The target is a DUF5659 domain-containing protein from Thermodesulfobacteriota, possibly just one domain of it: MEPQWLYTQLSIVAERLGIALLETNLKHEKPPVKSGICKIGRRYIVITDRQDPIEKRIDLLASCLKLHDLNHVYLLPKIRDFLDRQ

The starting binder was a nanobody: EVQLVESGGGLVQPGGSLRLSCAASGFTGSSLFMAWFRQAPGKEREGVSGIITSTGSTYYADSVKGRFTISSDNAKNTVYLQMNSLRPEDTAVYYCARPGRDDSSGYPGWISFYWGKGTLVTVSS

Predicted complex (target, then binder):
Amino acid sequence: MEPQWLYTQLSIVAERLGIALLETNLKHEKPPVKSGICKIGRRYIVITDRQDPIEKRIDLLASCLKLHDLNHVYLLPKIRDFLDRQ
Amino acid sequence: EVQLVESGGGLVQPGGSLRLSCAASGFTGSSLFMAWFRQAPGKEREGVSGIITSTGSTYYADSVKGRFTISSDNAKNTVYLQMNSLRPEDTAVYYCARPGRDDSSGYPGWISFYWGKGTLVTVSS
């Protein structure tokens, strides 16, 4: 499965779930900004560093998606299989 | 030097209004997500409202929907919380927050916020 396509598909699911996905270059942020997941009320926020390997960005986004109830969310079969193996 | 400085708190009667401001300074780079939290005595800090400053997308806790409005002035790195129809249960210290802080006390992959000092809102019945 092509990594950029997978990231794009996960990003689409995140948007439908109301996850705030923030993509930026973190190396020059002051104060330092760590990539990761946080929560405000019911809303999850994922901050990714564009300079990280795409596999790390995929894993972070997938970890956030798995915190949600996906049983009633349409997912492409390949995406559901990927998330189930996580 | 990072600063988030809240202002606009005070004493107000039920049904009244207040406008909170949060001026952010010492941050470089792009605007991110900005949020308001509150903490009442004896309670956990809870999320009130948030805004993605680049898109203007907003979020509200159910308890404040229709009464509170978040907005931003990106040129001034400032976010606002307009609080209308205030109730005694809105009494709390209100904090401005910006995500991206390391939270090694929690779970791997989780991050926390840079917090302001807070501004007290008292709604007396």

Residues are numbered sequentially along each chain, without an antibody numbering scheme. All structures and effects on binding described here came from a prediction model, not from laboratory tests.

The site centred on the target's strands, which displayed hydrophobic residues such as Ile37, Cys38, Ile40, Ile45 and Ile47. Beside them lay a charged, proline-containing loop from Glu29 to Lys34, and helical residues including Leu67. The nanobody's CDR3 ran along the strand at Ile37 and reached the loop, while CDR1 met both the loop and the hydrophobic face. Each mutant was built on the best design so far, the baseline, and compared with it.

## Mutant 1: I111N

I111N, in CDR3, left predicted affinity about the same, and the baseline stayed. Ile111 had rested against target Gly36, Ile37, Cys38 and Ile47, with a backbone hydrogen bond to Ile37. The polar asparagine kept no steady contact, and binder Trp110 lost target Tyr44. The contacts do not explain why this cost so little.

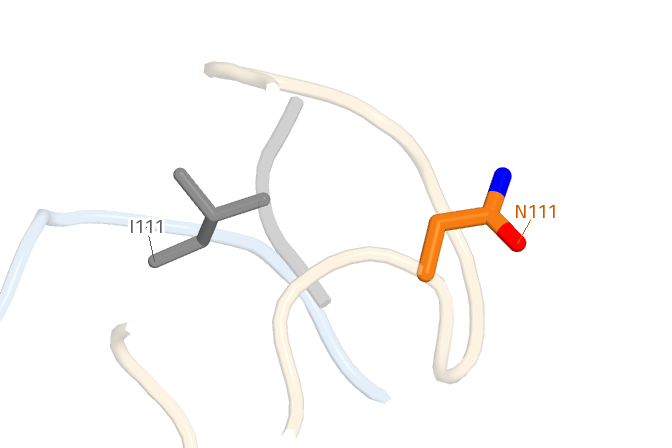
I111N, with the old binder laid onto the new pose and no target residue near enough to draw; close-ups show old side chains in gray, new ones in orange and target residues in blue. Only one of the repeated predictions is pictured each time, with dashes for its possible hydrogen bonds; the description keeps to bonds found in a majority of the models.

## Mutant 2: R98N and D102L

The CDR3 pair R98N and D102L came out behind in the prediction and was dropped. Arg98 had formed a salt bridge with target Glu29, and Asp102 another with target Lys34. Neither neutral replacement held a steady contact, and binder Phe27 left target Pro31. Losing charge pairing with the loop probably mattered, though the mutations cannot be judged separately.

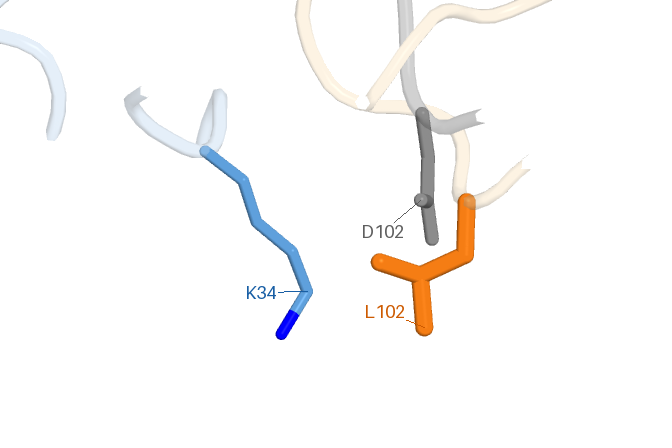
D102L beside target Lys34.

## Mutant 3: D102W and W110L

With D102W and W110L, both in CDR3, predicted affinity was lower. Tryptophan at 102 still lay against target Lys34 but could not pair with its charge. Trp110 had spanned target Ile37, Cys38, Tyr44 and Leu67, whereas the smaller leucine reached only Ile37. Either loss could have contributed, and neither mutation was kept.

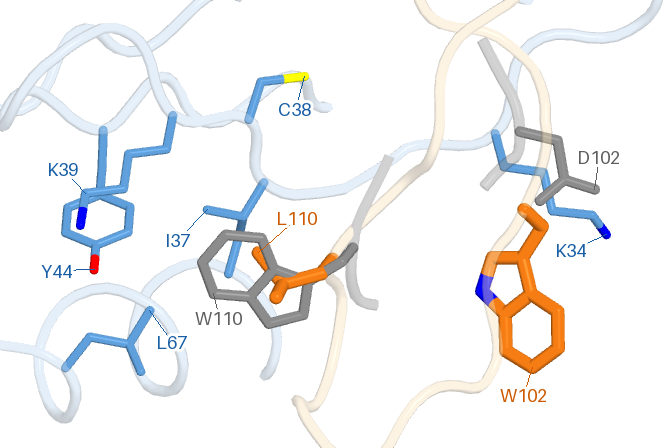
W110L and D102W with target Lys34, Ile37, Cys38, Tyr44 and Leu67.

## Mutant 4: G29M and G100E

G29M in CDR1 and G100E in CDR3 made little difference to the prediction and were set aside. Gly29 had only grazed target Glu29, and methionine found no lasting partner. Glu100 preserved the glycine's backbone hydrogen bond to target Lys34. Binder Arg98 traded its salt bridge for contact with target Pro31, including a hydrogen bond to its backbone, while binder Phe27 and Thr28 let go of the loop. That salt bridge was apparently replaceable.

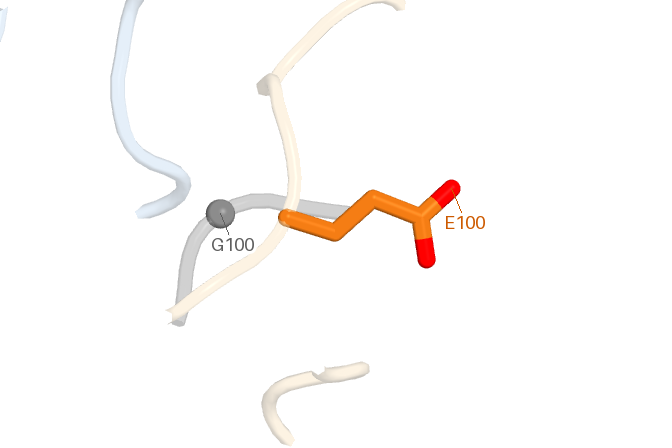
G100E, with the old binder laid onto the new pose and no target residue close enough to show.

## Mutant 5: F113E

Predicted affinity held roughly level with F113E in CDR3, so the baseline remained. The phenylalanine had touched target Cys38; the glutamate instead formed a salt bridge with target Lys34. Elsewhere, binder Pro108 gained target Leu67, but binder Gly109 lost its backbone bond to target Ile37, among other shifts. Gains and losses may have cancelled.

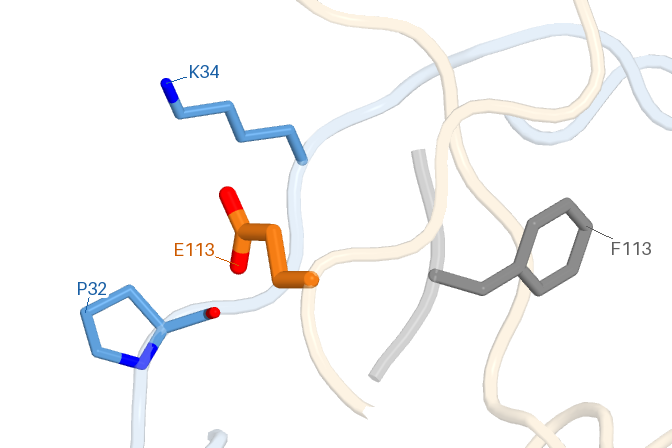
F113E near target Pro32 and Lys34.

## Mutant 6: G109E and S112A

Together, G109E and S112A in CDR3 came out ahead in the prediction and became the baseline. Glu109 retained the backbone hydrogen bond to target Ile37, and position 112 had no steady contact before or after. The new feature was a hydrogen bond from the backbone of binder Pro108 to target Lys34. The pair may have settled CDR3 into a better shape, but neither mutation can take the credit alone.

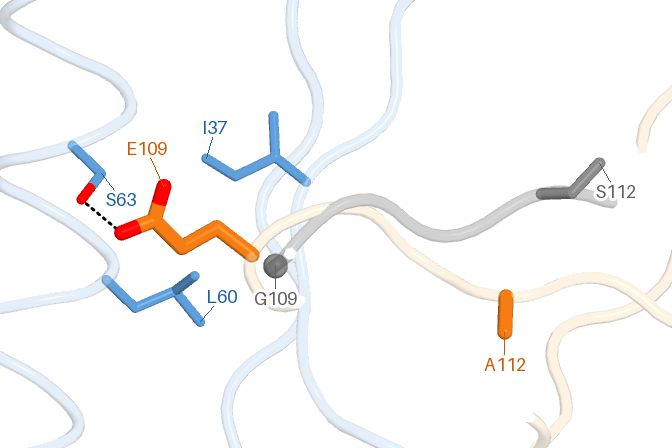
G109E and S112A with target Ile37, Leu60 and Ser63.

## Mutant 7: F33R and Y107M

F33R in CDR1, combined with Y107M in CDR3, fell far behind in the prediction and was discarded. The model could no longer place the binder reliably. Phe33 had nestled among target Cys38, Ile40, Ile45 and Ile47, while Tyr107 had merely brushed target Lys34. Putting a charge into that hydrophobic patch seems the likelier cause.

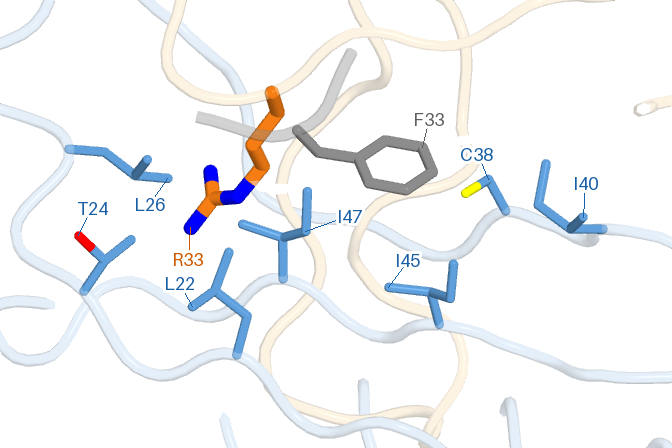
F33R, laid onto the earlier design's pose, among target residues including Cys38, Ile40, Ile45 and Ile47.

## Mutant 8: F33W and Y59R

For F33W in CDR1 and Y59R in CDR2, predicted affinity was much lower, and both were dropped. The pose was too uncertain to read new contacts. Tryptophan may have been too bulky for Phe33's patch. Tyr59 had leaned on target Ala20, Arg43 and Ile45, so arginine there would remove a ring and could bring positive charges together. Either mutation might have been responsible.

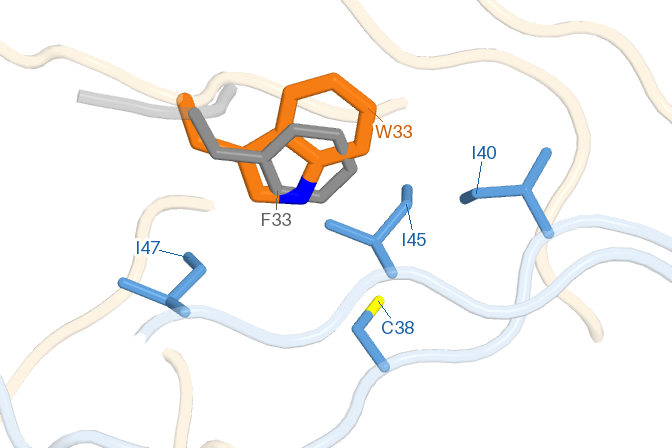
F33W with target Cys38, Ile40, Ile45 and Ile47.

## Mutant 9: E109G and W110M

Reverting with E109G while adding W110M gave no clear predicted change, and the baseline kept Glu109 and Trp110. The backbone bond from CDR3 position 109 to target Ile37 survived, as it needs no side chain. Methionine at 110 touched only target Ile37, giving up Cys38, Tyr44 and Leu67, and binder Pro108 lost its bond to target Lys34. The tryptophan's broad reach was seemingly dispensable here.

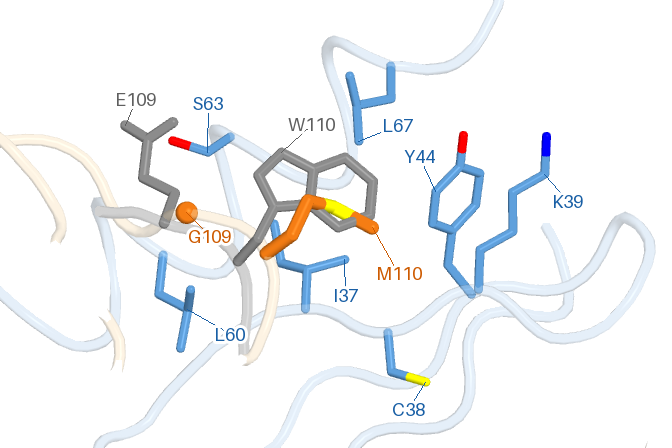
W110M and E109G with target Ile37, Cys38, Tyr44, Leu60, Ser63 and Leu67.

## Mutant 10: F27L and Y59N

The combination of F27L in CDR1 and Y59N in CDR2 is expected to hurt badly, and it was not retained. Phe27 had sat against target Pro31, whereas leucine only skimmed Lys30 and Pro31. Asn59 gave up the tyrosine's hold on target Ala20, Arg43 and Ile45, scarcely reaching Ile40 and Ile45. Binder Lys65 also came near the like-charged target Arg43. Both mutants lacking Tyr59 fared very poorly, suggesting that its ring matters, though each carried a second mutation.

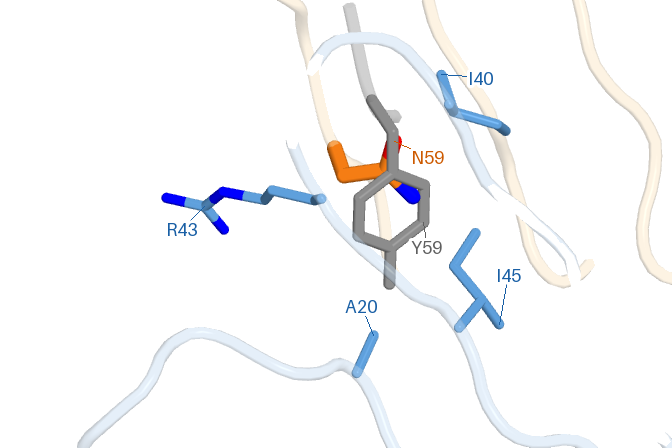
Y59N facing target Ala20, Ile40, Arg43 and Ile45.

## Mutant 11: W110M and I111W

W110M with I111W lowered predicted affinity, leaving the baseline in place. Met110 again reached only target Ile37. Trp111 kept the backbone bond to that residue and touched target Gly36 and Ile47, but lost side-chain contact with Ile37 and Cys38. Since W110M had been tolerated alongside E109G, suspicion falls on the bulky ring at 111, or on changing these CDR3 neighbours together.

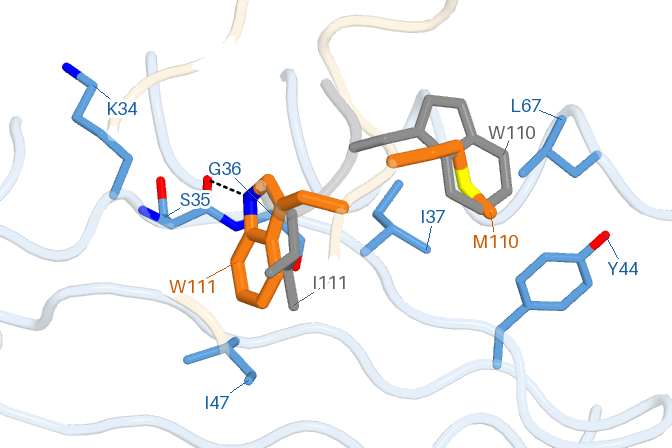
I111W and W110M with target residues including Gly36, Ile37, Tyr44, Ile47 and Leu67.

## Mutant 12: Y107M

On its own, Y107M was about neutral in the prediction and was not adopted. The tyrosine's faint contact with target Lys34 disappeared, as did binder Pro108's bond to that lysine. Because this CDR3 mutation was tolerated on the same baseline, the collapse of mutant 7 points to F33R.

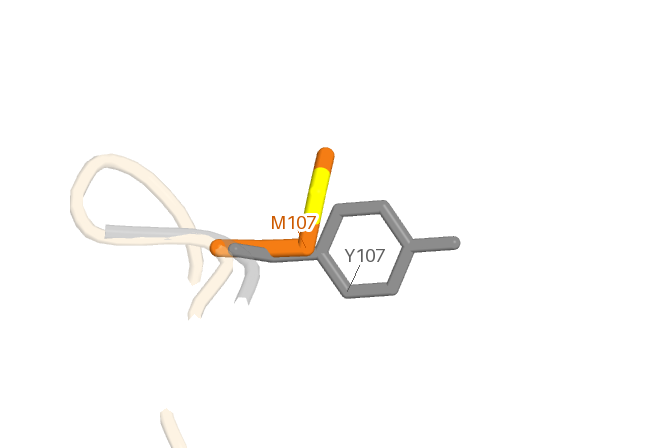
Y107M, with no target residue within drawing range.

## Mutant 13: S54R and I111M

Predicted affinity was higher with S54R in CDR2 and I111M in CDR3, and both entered the baseline. Neither serine nor arginine at 54 made a steady contact at this stage. Met111 kept the backbone bond to target Ile37 and contact with Gly36 and Ile47, while shifting from Ile37 and Cys38 toward Lys34 and Ser35. Its flexible, unbranched chain may suit this surface, but its share of the gain was not isolated.

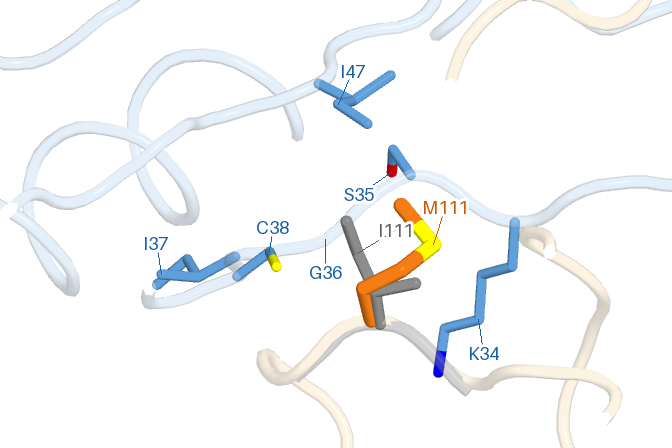
I111M along target Lys34 to Cys38, with Ile47.

## Mutant 14: S30G and G100I

S30G in CDR1 plus G100I in CDR3 came out behind in the prediction, so neither was carried forward. Position 30 grazed target Glu29 either way. Ile100 touched target Pro31 but lost the glycine's backbone hydrogen bond to target Lys34, and binder Tyr59 slipped off target Ile40. Glutamate at 100 had kept that bond in a neutral mutant, so the bond may matter more than glycine itself.

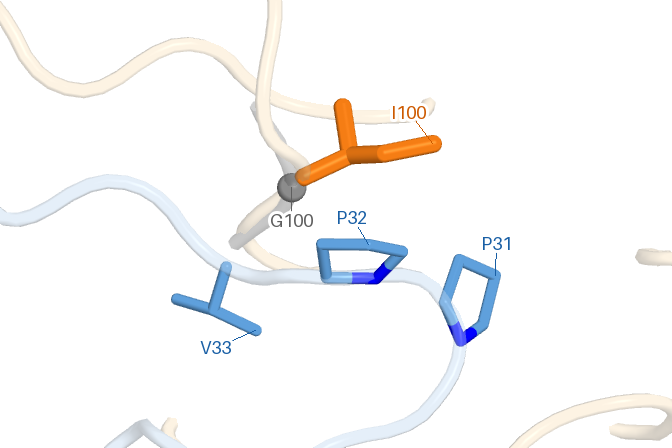
G100I next to target Pro31, Pro32 and Val33.

## Mutant 15: P99A and D102I

With P99A and D102I in CDR3, predicted affinity dropped sharply, and the baseline stood. Alanine hardly reached target Val33, where the proline had rested. Ile102 lay along target Pro32, Val33 and Lys34 but gave up the salt bridge. Every mutant replacing Asp102 with a hydrophobic residue had fallen behind, which suggests the charge was useful, although none changed it alone.

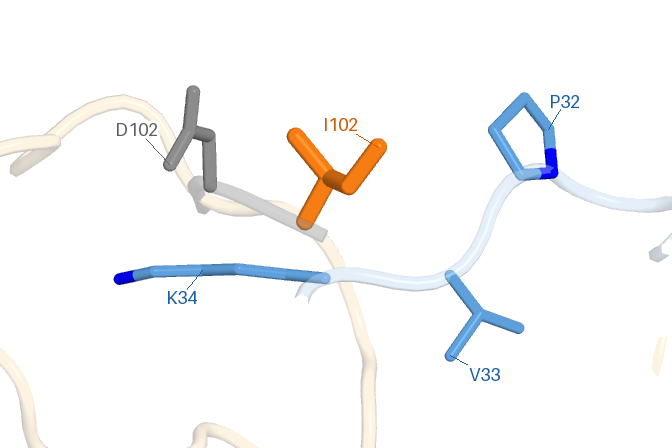
D102I against target Pro32, Val33 and Lys34.

## Mutant 16: P99Q and Y107G

The CDR3 mutations P99Q and Y107G are expected to help, and they formed the next baseline. Gln99 kept contact with target Val33 and added a hydrogen bond to the Lys34 backbone, which proline cannot donate. Gly107 only brushed that lysine, where the tyrosine no longer had steady contact. Binder Trp110 gained a backbone bond to target Lys34, and binder Met111 returned to target Ile37 and Cys38, though a few other contacts faded. The added hydrogen bonds plausibly explain the pair's advantage.

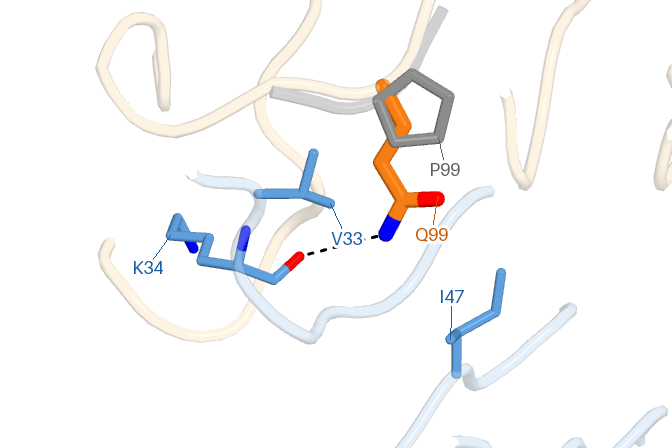
P99Q with target Val33, Lys34 and Ile47.

## Mutant 17: M34A

M34A in CDR1 came out ahead in the prediction and joined the baseline. Neither side chain had steady contact with the target, so the effect was presumably indirect, perhaps through repositioned binder loops. Binder Arg54 gained a hydrogen bond to target Thr24, and binder Arg101 a backbone bond to target Pro32. In exchange, binder Val2, Thr28 and Phe33 lost target Pro31, Lys30 and Ile47, respectively.

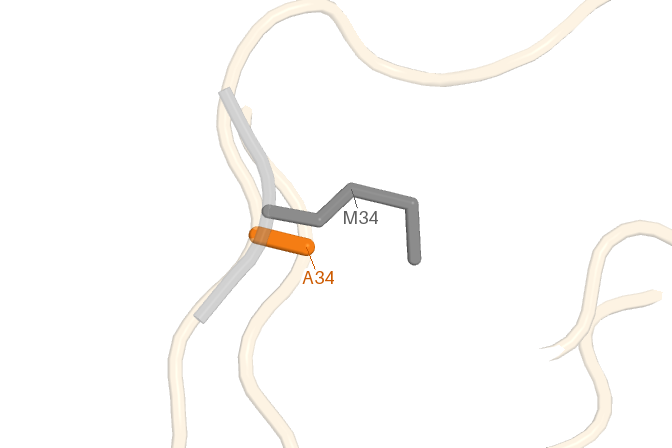
M34A, with no target residue close enough to appear.

## Mutant 18: S30T and R101D

S30T in CDR1 and R101D in CDR3 left the prediction essentially unchanged and were not kept. Thr30 made a backbone hydrogen bond to target Lys30, which the serine had only skimmed. Asp101 preserved the arginine's backbone bond to target Pro32 and its contact with Pro32 and Val33, suggesting that charge mattered little there. Binder Asp62 also gained a salt bridge to target Arg42, without evident net benefit.

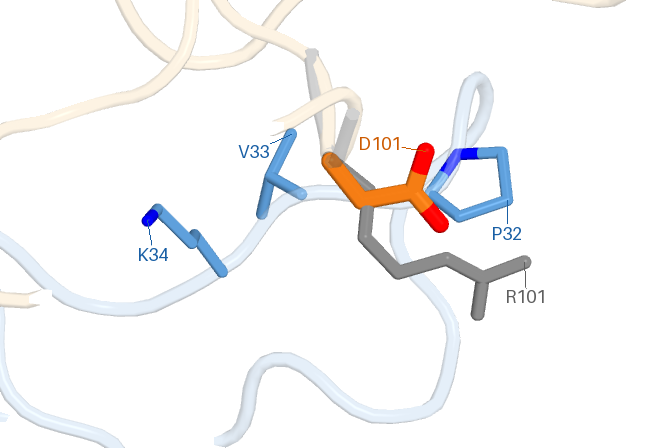
R101D alongside target Pro32, Val33 and Lys34.

## The final design and the target's preferences

The best design was mutant 17, carrying M34A, S54R, P99Q, Y107G, G109E, I111M and S112A: EVQLVESGGGLVQPGGSLRLSCAASGFTGSSLFAAWFRQAPGKEREGVSGIITRTGSTYYADSVKGRFTISSDNAKNTVYLQMNSLRPEDTAVYYCARQGRDDSSGGPEWMAFYWGKGTLVTVSS

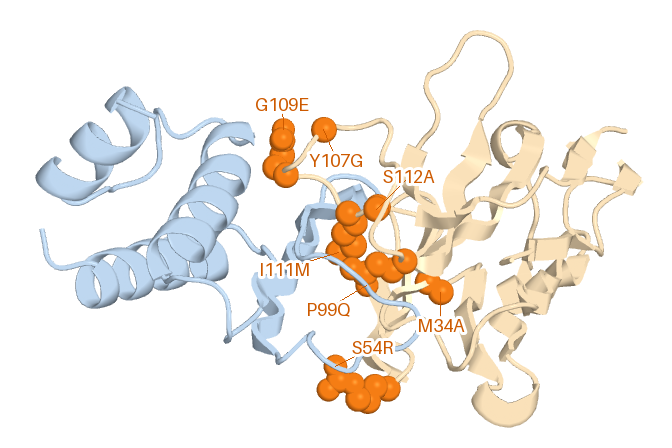
The final complex, with the target in pale blue, the binder in pale orange and side chains that differ from the start as orange spheres.

It came out far ahead of the start in the prediction, with a confidently modelled interface.

On the target's strands, the predictions favor aromatic rings at binder positions 33 and 59: phenylalanine against target Cys38 and Ile40, and tyrosine against Ala20, Arg43 and Ile45. They also favor a CDR3 whose backbone pairs with target Ile37 at positions 109 and 111. Methionine at 111 and tryptophan at 110 covered the surrounding hydrophobic surface, although both positions tolerated some substitutions.

Along the target's loop, the predictions favor hydrogen bonds to Lys34 and Pro32, supplied by Gln99 and the CDR3 backbone. A small residue at binder position 34 helped, and Arg54 ended up bonding with target Thr24 and Glu29. Asp102 looks worth keeping, even though its salt bridge was not among the final contacts.

The predictions argue most clearly against arginine at binder position 33. With less certainty, because the mutations came in pairs, they also discourage replacing Tyr59, putting hydrophobic residues at 102 or tryptophan at 33 or 111, and breaking the backbone bond from position 100 to target Lys34.